The surface this antibody covered on ArsR, a regulatory protein from Clostridia, took in parts of two helices, a glycine-rich loop and the neighbouring strands. Acidic and basic side chains lay close together there, beside a small hydrophobic patch.

Target sequence: MGNDIFALQAGILKALGHPTRIRIVEQLRGGERCVCEIMADIGLEQSNTSQHLAVLKRAGVLGSRKDGMRVMYWVRRPEVFGMMDILREMLTRQAREQLRLLGRE

Starting antibody Fv: VH: QVQLQQSGAEVKKPGESLKISCEASGYTYTNFWIGWVRQMPGKGLEWMGIIYLGTGLIRYSPPFQGQVTITADRSITTAYLEWSSLKASDTAMYYCARELPYGKISGMDPWGQGTLVTVSS VL: DIQMTQSPDSLAVSLGERATINCESSQTVLVHSSGKDGLAWYQQKPGQPPKLLISWASTRASGVPDRFSGSGSGTSFTLTISSLQAEDVAVYYCQQSKMVPRTFGQGTRLEIK

This is the structural model for those sequences.
């Protein structure tokens, strides 16, 4: 092993704990994309985007490969999308319950 | 079982706008894509684009980018395909279908019954 | 974009005989996160929507008869109908789902000889 499983879990959660990095992960839900496409969708400069991609790749969230002149990124573990979906569903359920208790549903 | 119900056939004139719908039912969570596929009379299948119902993320095939608009009303789990100004060349059958990227199915299943759009003067 | 090319464009096969349809992709369709080829096969009968037959190159969809099988990897894929039935007369399409945009093959018309 070498590392505590809690530390490994925390490493992944820390990497995902940034709005820009969540947006990057969501942009990859449809399949692999190049840096240029990710930059265009997020609206960030190349250096900022590269820093966030590096954090995600170092944590093992993303993989990358060269495709000619382009670097392609993908989410290594589809379970990450499941985590994002569960969080969004949890937050949506909270908002609906709050509205129900206020009599608005 | 997830089912997709499309809006009815349309007969339109060039220059008119149109919005057709695809309503999903029988799901537990909205963690899937709805894709649109065009089939021109006597021709094959053309993938137009997809929308993720969880977030509203949209991806278009390049020939359709700027030519149609894919939207969704996530509160009623309905995707739409919209034209601002129809052309006669838009005459086709339009299908919606579910995609489940990364894990369960490579491909589209189920499919809606199709919406025939006829554009003629 | 990944181009998908089917062969033949049409074929006629006698009842009970084997039918083979090929699909070639312009680049590999391996989905790295799954380790599987992002390739699907569809059947479309006149007046009906397409029906998913095969996903992940070789996995039959629910309710699809055992006579349908998919094989291949990399850039070359095959749909096989081991014993053709009258109800199998249709147009067959392959589709890649590795990348956006997804792309279909041009279709293969299968008829009874």
């Amino acid at each position: 092993m070498g590392n505590d499983i809690f530390a490994l879990q925390a490493g992944i959660l820390k990497a995902l704990g940034h709005p820009t990095r969540i947006r990057i992960v969501e942009q990859l839900r449809g399949g692999e994309r190049c840096v240029c496409e990710i930059m265009a969708d997020i609206g960030l400069e190349q250096s900022n985007t590269s820093q966030h991609l590096a954090v995600l790749k170092r944590a093992g969230v993303l993989g990358s490969r060269k495709d000619g002149m382009r670097v392609m990124y993908w989410v290594r573990r589809p379970e990450v999308f499941g985590m994002m979906d569960i969080l969004r569903e949890m937050l949506t359920r909270q908002a609906r319950e709050q509205l129900r208790l206020l009599g608005r549903e | 079982q997830v089912q997709l119900q499309q809006s009815g056939a349309e007969v339109k004139k060039p220059g008119e706008s149109l919005k057709i719908s695809c309503e999903a039912s029988g799901y537990t969570y909205t963690n899937f894509w709805i894709g649109w596929v065009r089939q021109m009379p006597g021709k094959g299948l053309e993938w137009m684009g997809i929308i993720y119902l969880g977030t509203g993320l949209i991806r278009y095939s390049p020939p359709f980018q700027g030519q149609v608009t894919i939207t969704a009303d996530r509160s009623i789990t309905t995707a739409y395909l919209e034209w601002s100004s129809l052309k006669a060349s838009d005459t086709a059958m339009y299908y919606c279908a579910r995609e489940l990227p990364y894990g369960k199915i490579s491909g589209m299943d189920p499919w809606g019954q199709g919406t025939l759009v006829t554009v003629s003067s | 974009d990944i181009q998908m090319t089917q062969s033949p464009d049409s074929l006629a096969v006698s009842l009970g005989e084997r039918a083979t349809i090929n699909c070639e992709s312009s680049q590999t369709v391996l989905v790295h996160s799954s380790g599987k080829d992002g390739l699907a096969w569809y059947q479309q009968k006149p007046g009906q929507p397409p029906k998913l037959l095969i996903s992940w190159a070789s996995t039959r969809a629910s309710g699809v008869p055992d006579r349908f099988s998919g094989s291949g990897s990399g850039t070359s894929f095959t749909l096989t109908i081991s014993s053709l039935q009258a109800e199998d007369v249709a147009v067959y399409y392959c589709q890649q789902s590795k990348m956006v945009p997804r792309t279909f093959g041009q279709g293969t018309r299968l008829e009874i000889k």

All structures were modelled, and computation, not experiment, decided whether a change strengthened, weakened or maintained binding. Each design was compared with the reference, the best design up to that point. Numbering runs sequentially along each chain, without an antibody numbering scheme.

The first design made the heavy-chain substitution N31R in CDR-H1, where the asparagine rested against the target's Asp85. Predicted affinity increased, and this became the reference. Arginine kept that contact and formed a salt bridge with Glu89, suggesting that a long, positive side chain suited this acidic stretch of helix.

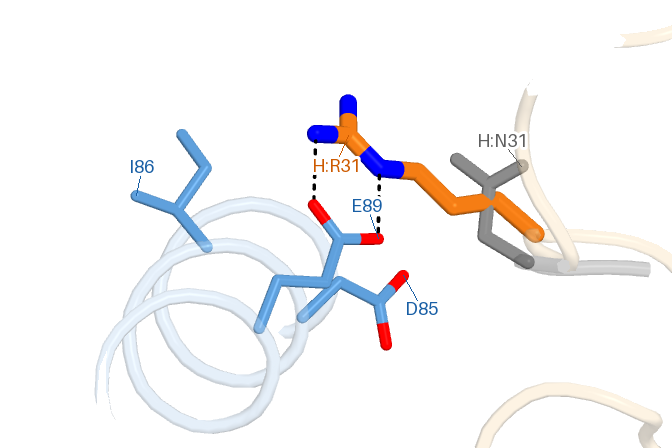
Heavy-chain N31R near Asp85 and Glu89, with the old side chain gray, the new one orange and target residues blue. In every panel, a dashed line is a polar contact in that particular model; a bond that most other predictions lack is treated as absent in the text.

In CDR-H2, heavy-chain L57V shortened a leucine that grazed the target's Glu26, Gln27 and Arg29. Predicted binding was reduced. Valine brushed only Glu26 and probably lacked the reach to cover this spot.

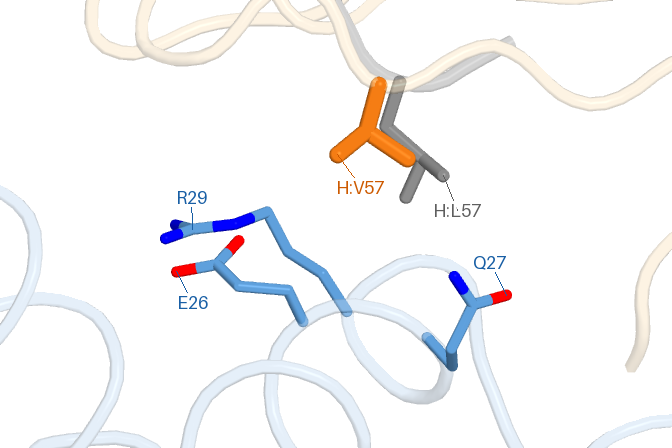
Heavy-chain L57V beside the target's Glu26, Gln27 and Arg29.

Next, heavy-chain G54Y/L57P/Y102K was combined with light-chain R102K. Besides Leu57, this replaced a glycine whose backbone hydrogen-bonded to the target's Arg88, a tyrosine lying against Pro78 and Phe81, and an arginine bonded to the backbone of Gly30. The combination was predicted to be severely damaging. No reliable binding arrangement emerged, and no single substitution could be blamed.

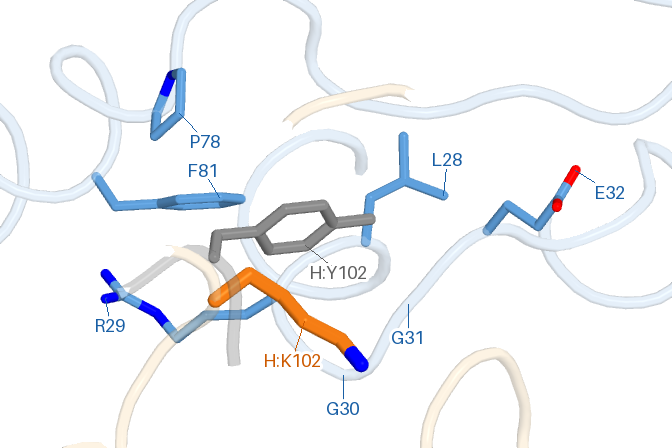
Heavy-chain Y102K with the target's Arg29, Gly30, Pro78 and Phe81.

Light-chain S33N enlarged a CDR-L1 serine that touched the target's Arg76. Predicted affinity decreased. Asparagine still met Arg76, while contacts elsewhere shifted, with light-chain Val100 leaving the target's Gly30. These changes offered no clear explanation.

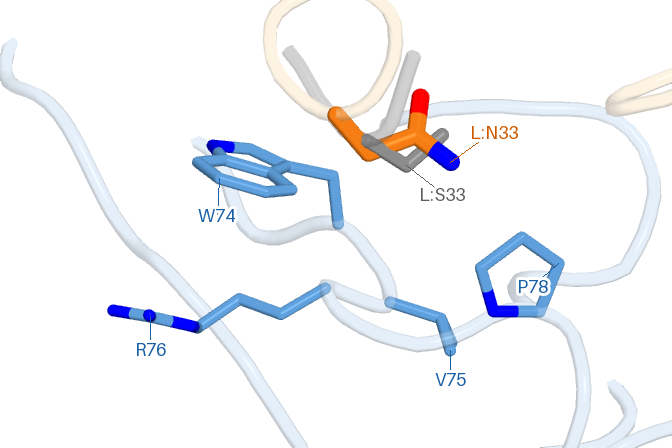
Light-chain S33N near the target's Trp74, Arg76 and Pro78.

Heavy-chain Y102F removed the hydroxyl from the CDR-H3 tyrosine covering the target's Pro78 and Phe81. It was predicted to be tolerated, and the reference stayed as it was. Phenylalanine lay against the same residues, so the ring appeared to matter more than the hydroxyl.

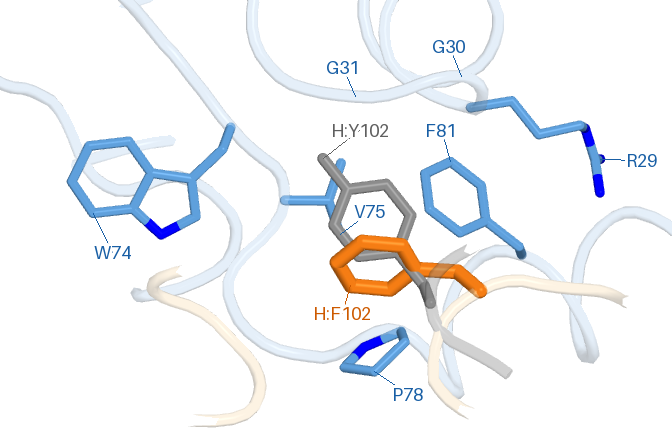
Heavy-chain Y102F alongside the target's Pro78 and Phe81.

Another tyrosine was replaced in heavy-chain Y52I. This CDR-H2 residue both packed against and hydrogen-bonded to the target's Arg29 and Asp85. Predicted binding was sharply reduced, and the antibody could not be placed with confidence. Isoleucine has neither a ring nor a hydroxyl, and presumably could not link the two helices as tyrosine had.

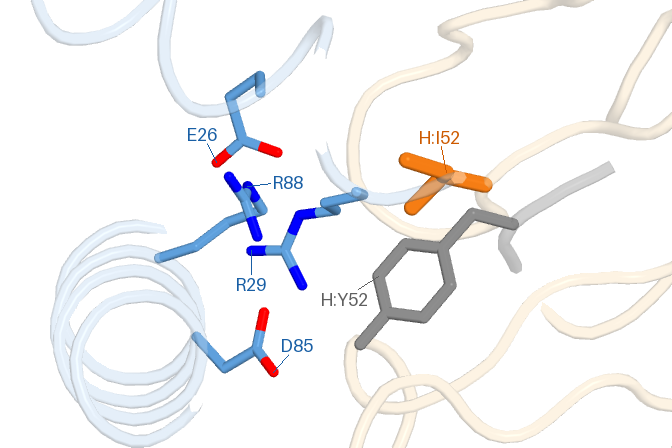
Heavy-chain Y52I with the target's Arg29 and Asp85.

Heavy-chain G54F put a ring on the glycine whose backbone bonded to the target's Arg88. Predicted binding was essentially unchanged, and the substitution was not kept. Phenylalanine leaned on Asp85, heavy-chain Arg31 switched its salt bridge from Glu89 to Asp85, and heavy-chain Arg74 paired with Glu89. These gains may have offset the lost backbone bond.

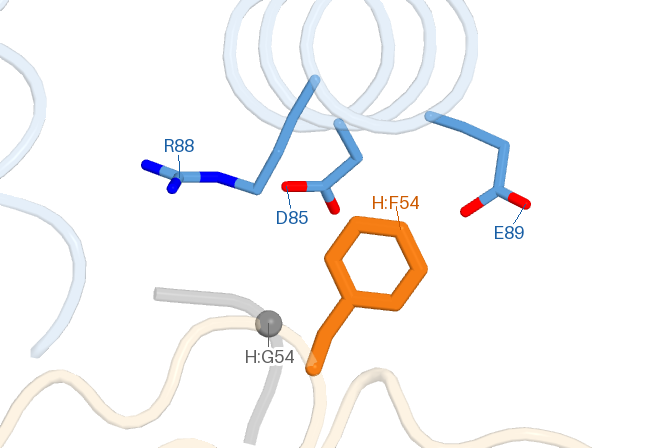
Heavy-chain G54F near the target's Asp85, Arg88 and Glu89.

Heavy-chain L57F returned to the leucine skimming the target's Glu26, Gln27 and Arg29. This was predicted to be tolerated, leaving the reference in place. The ring settled on Gln27, but heavy-chain Gly54 lost its bond to Arg88. The position seemed to accept extra bulk better than shortening.

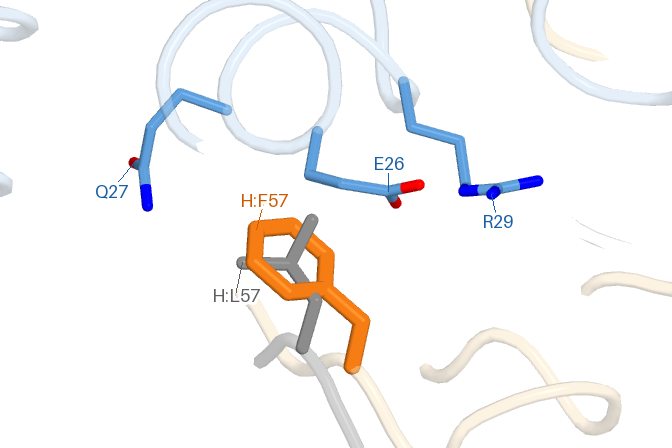
Heavy-chain L57F beside the target's Glu26, Gln27 and Arg29.

Nearby, heavy-chain T55S took a methyl group from a threonine that sat against the target's Arg88. The substitution was predicted to be advantageous and joined N31R in the reference. Serine stayed against Arg88 and added a hydrogen bond to Glu26, perhaps because its hydroxyl could turn more freely toward the carboxylate.

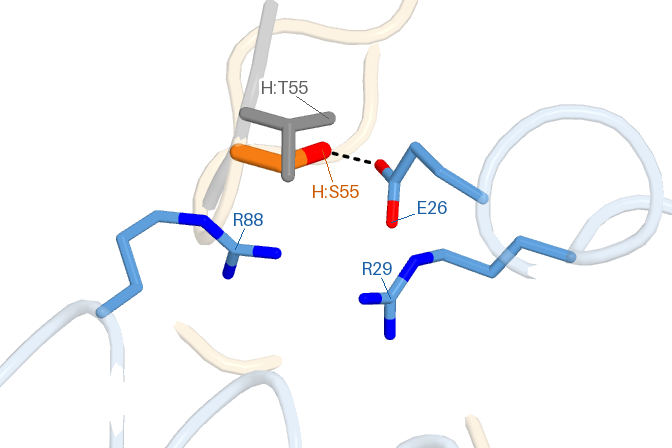
Heavy-chain T55S with the target's Glu26, Arg29 and Arg88.

Heavy-chain W33F shrank the CDR-H1 tryptophan that covered the target's Arg29 and Gly30. Predicted affinity held roughly steady, and the reference did not change. Phenylalanine gave up Gly30 but remained against Arg29, for which a smaller aromatic face was apparently enough.

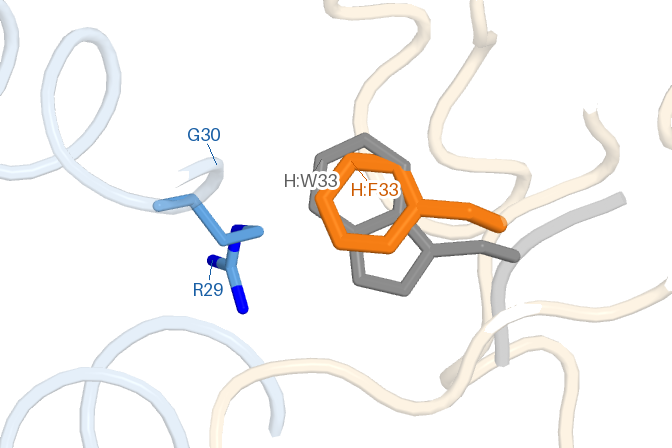
Heavy-chain W33F next to the target's Arg29 and Gly30.

Heavy-chain R59P replaced an arginine that hydrogen-bonded to the side chain and backbone of the target's Gln27 and formed a salt bridge with Asp41, though it lay near the like-charged Arg33. Predicted affinity decreased steeply. Proline made no lasting contact with the target. It cannot donate hydrogen bonds, and it may also have strained the antibody's backbone.

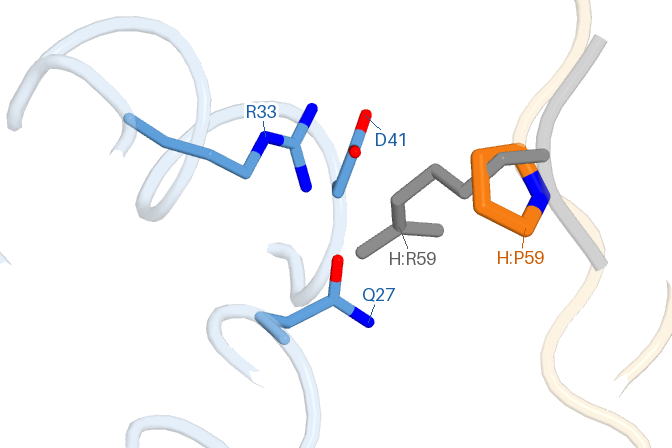
Heavy-chain R59P with the target's Gln27, Arg33 and Asp41.

In CDR-L3, light-chain K98L removed a charge from a lysine that formed a salt bridge with the target's Glu32 while sitting close to Arg65. The change was predicted to be damaging. Leucine still touched Glu32, but the salt bridge disappeared, as did the bond from heavy-chain Ser55 to Glu26. Those losses probably outweighed any relief of repulsion from Arg65.

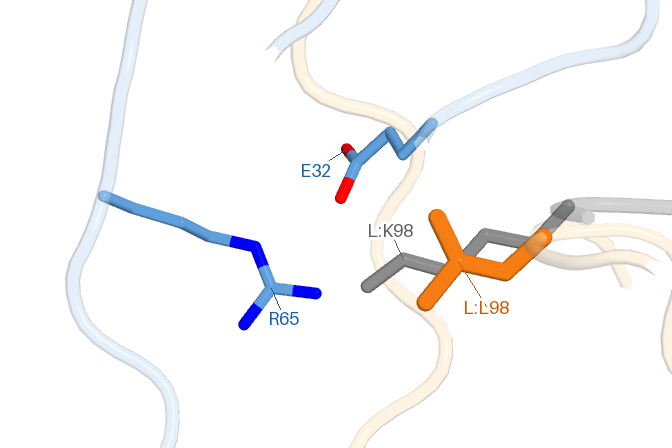
Light-chain K98L near the target's Glu32 and Arg65.

The next design carried heavy-chain Y29S/W33F/R59Y/P101S. In the reference, Tyr29 and Pro101 had no stable target contacts, Trp33 covered the target's Arg29 and Gly30, and Arg59 engaged Gln27 and Asp41. Predicted binding was improved, and the whole set entered the reference.

Tyr59 hydrogen-bonded to the backbone of the target's Gln27, Arg29 and Gly30 and lay against Arg33 without charge repulsion. Phe33 rested on Arg29, Ser101 just brushed it, and Ser29 made no steady contact. Tyr59 was a plausible contributor, but the gain could not be assigned to any one substitution.

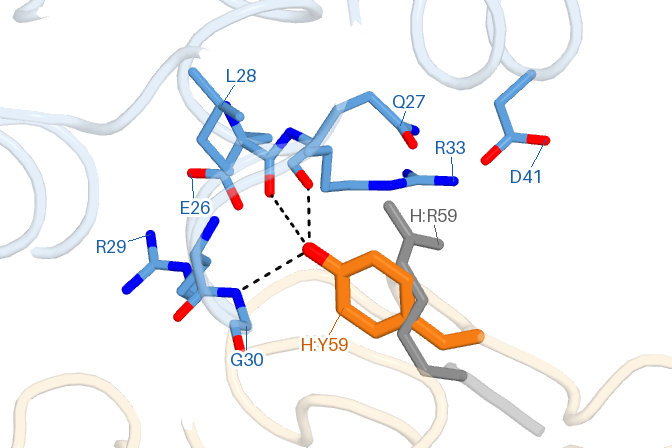
Heavy-chain R59Y with the target's Gln27, Arg29, Gly30 and Arg33.

Heavy-chain F33K then exchanged the ring resting on the target's Arg29 for a charged side chain. This was predicted to be highly damaging. Lysine bonded to the backbone of Arg29, but the packing was lost, along with the bond from heavy-chain Ser55 to Glu26. A positive charge was likely a poor replacement for an aromatic face beside an arginine.

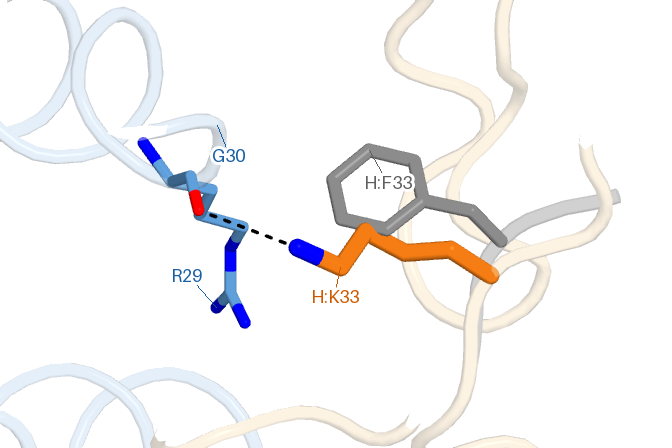
Heavy-chain F33K next to the target's Arg29 and Gly30.

Heavy-chain R31Q neutralized the arginine that touched the target's Asp85 and paired with Glu89. Predicted affinity decreased. Like the original asparagine, glutamine met Asp85 but could form no salt bridge, supporting the idea that charge mattered here.

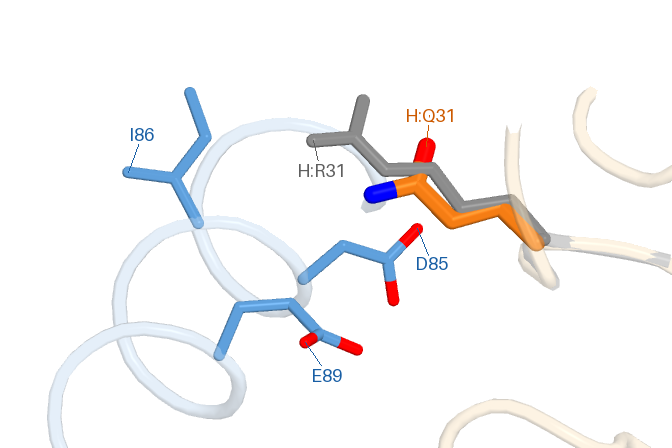
Heavy-chain R31Q near the target's Asp85 and Glu89.

The best design overall therefore carried heavy-chain Y29S/N31R/W33F/T55S/R59Y/P101S and the original light chain. Its predicted binding was much improved over the start, although the modelled interface was only moderately certain.

Final design: VH: QVQLQQSGAEVKKPGESLKISCEASGYTSTRFFIGWVRQMPGKGLEWMGIIYLGSGLIYYSPPFQGQVTITADRSITTAYLEWSSLKASDTAMYYCARELSYGKISGMDPWGQGTLVTVSS VL: DIQMTQSPDSLAVSLGERATINCESSQTVLVHSSGKDGLAWYQQKPGQPPKLLISWASTRASGVPDRFSGSGSGTSFTLTISSLQAEDVAVYYCQQSKMVPRTFGQGTRLEIK

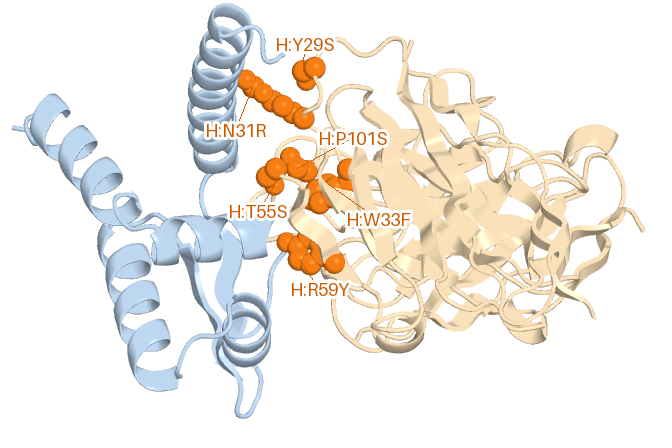
The final complex, with the target pale blue, the antibody pale orange and side chains that differ from the start as orange spheres.

The predictions favored aromatic side chains around the target's Arg29: tryptophan or phenylalanine at heavy-chain 33, and tyrosine at heavy-chain 52, which also reached Asp85. Either tyrosine or phenylalanine at heavy-chain 102 served to cover Pro78 and Phe81. Positive charges were preferred opposite acidic residues, with heavy-chain Arg31 facing Asp85 and Glu89 and light-chain Lys98 facing Glu32. Hydrogen-bond donors suited the region from Glu26 to Gly30, namely serine at heavy-chain 55 and arginine or, in the best combination, tyrosine at heavy-chain 59.

The predictions weighed most heavily against isoleucine at heavy-chain 52, lysine at heavy-chain 33 and proline at heavy-chain 59. They also disfavored neutralizing heavy-chain Arg31 or light-chain Lys98, shortening heavy-chain Leu57 to valine, and placing asparagine at light-chain 33.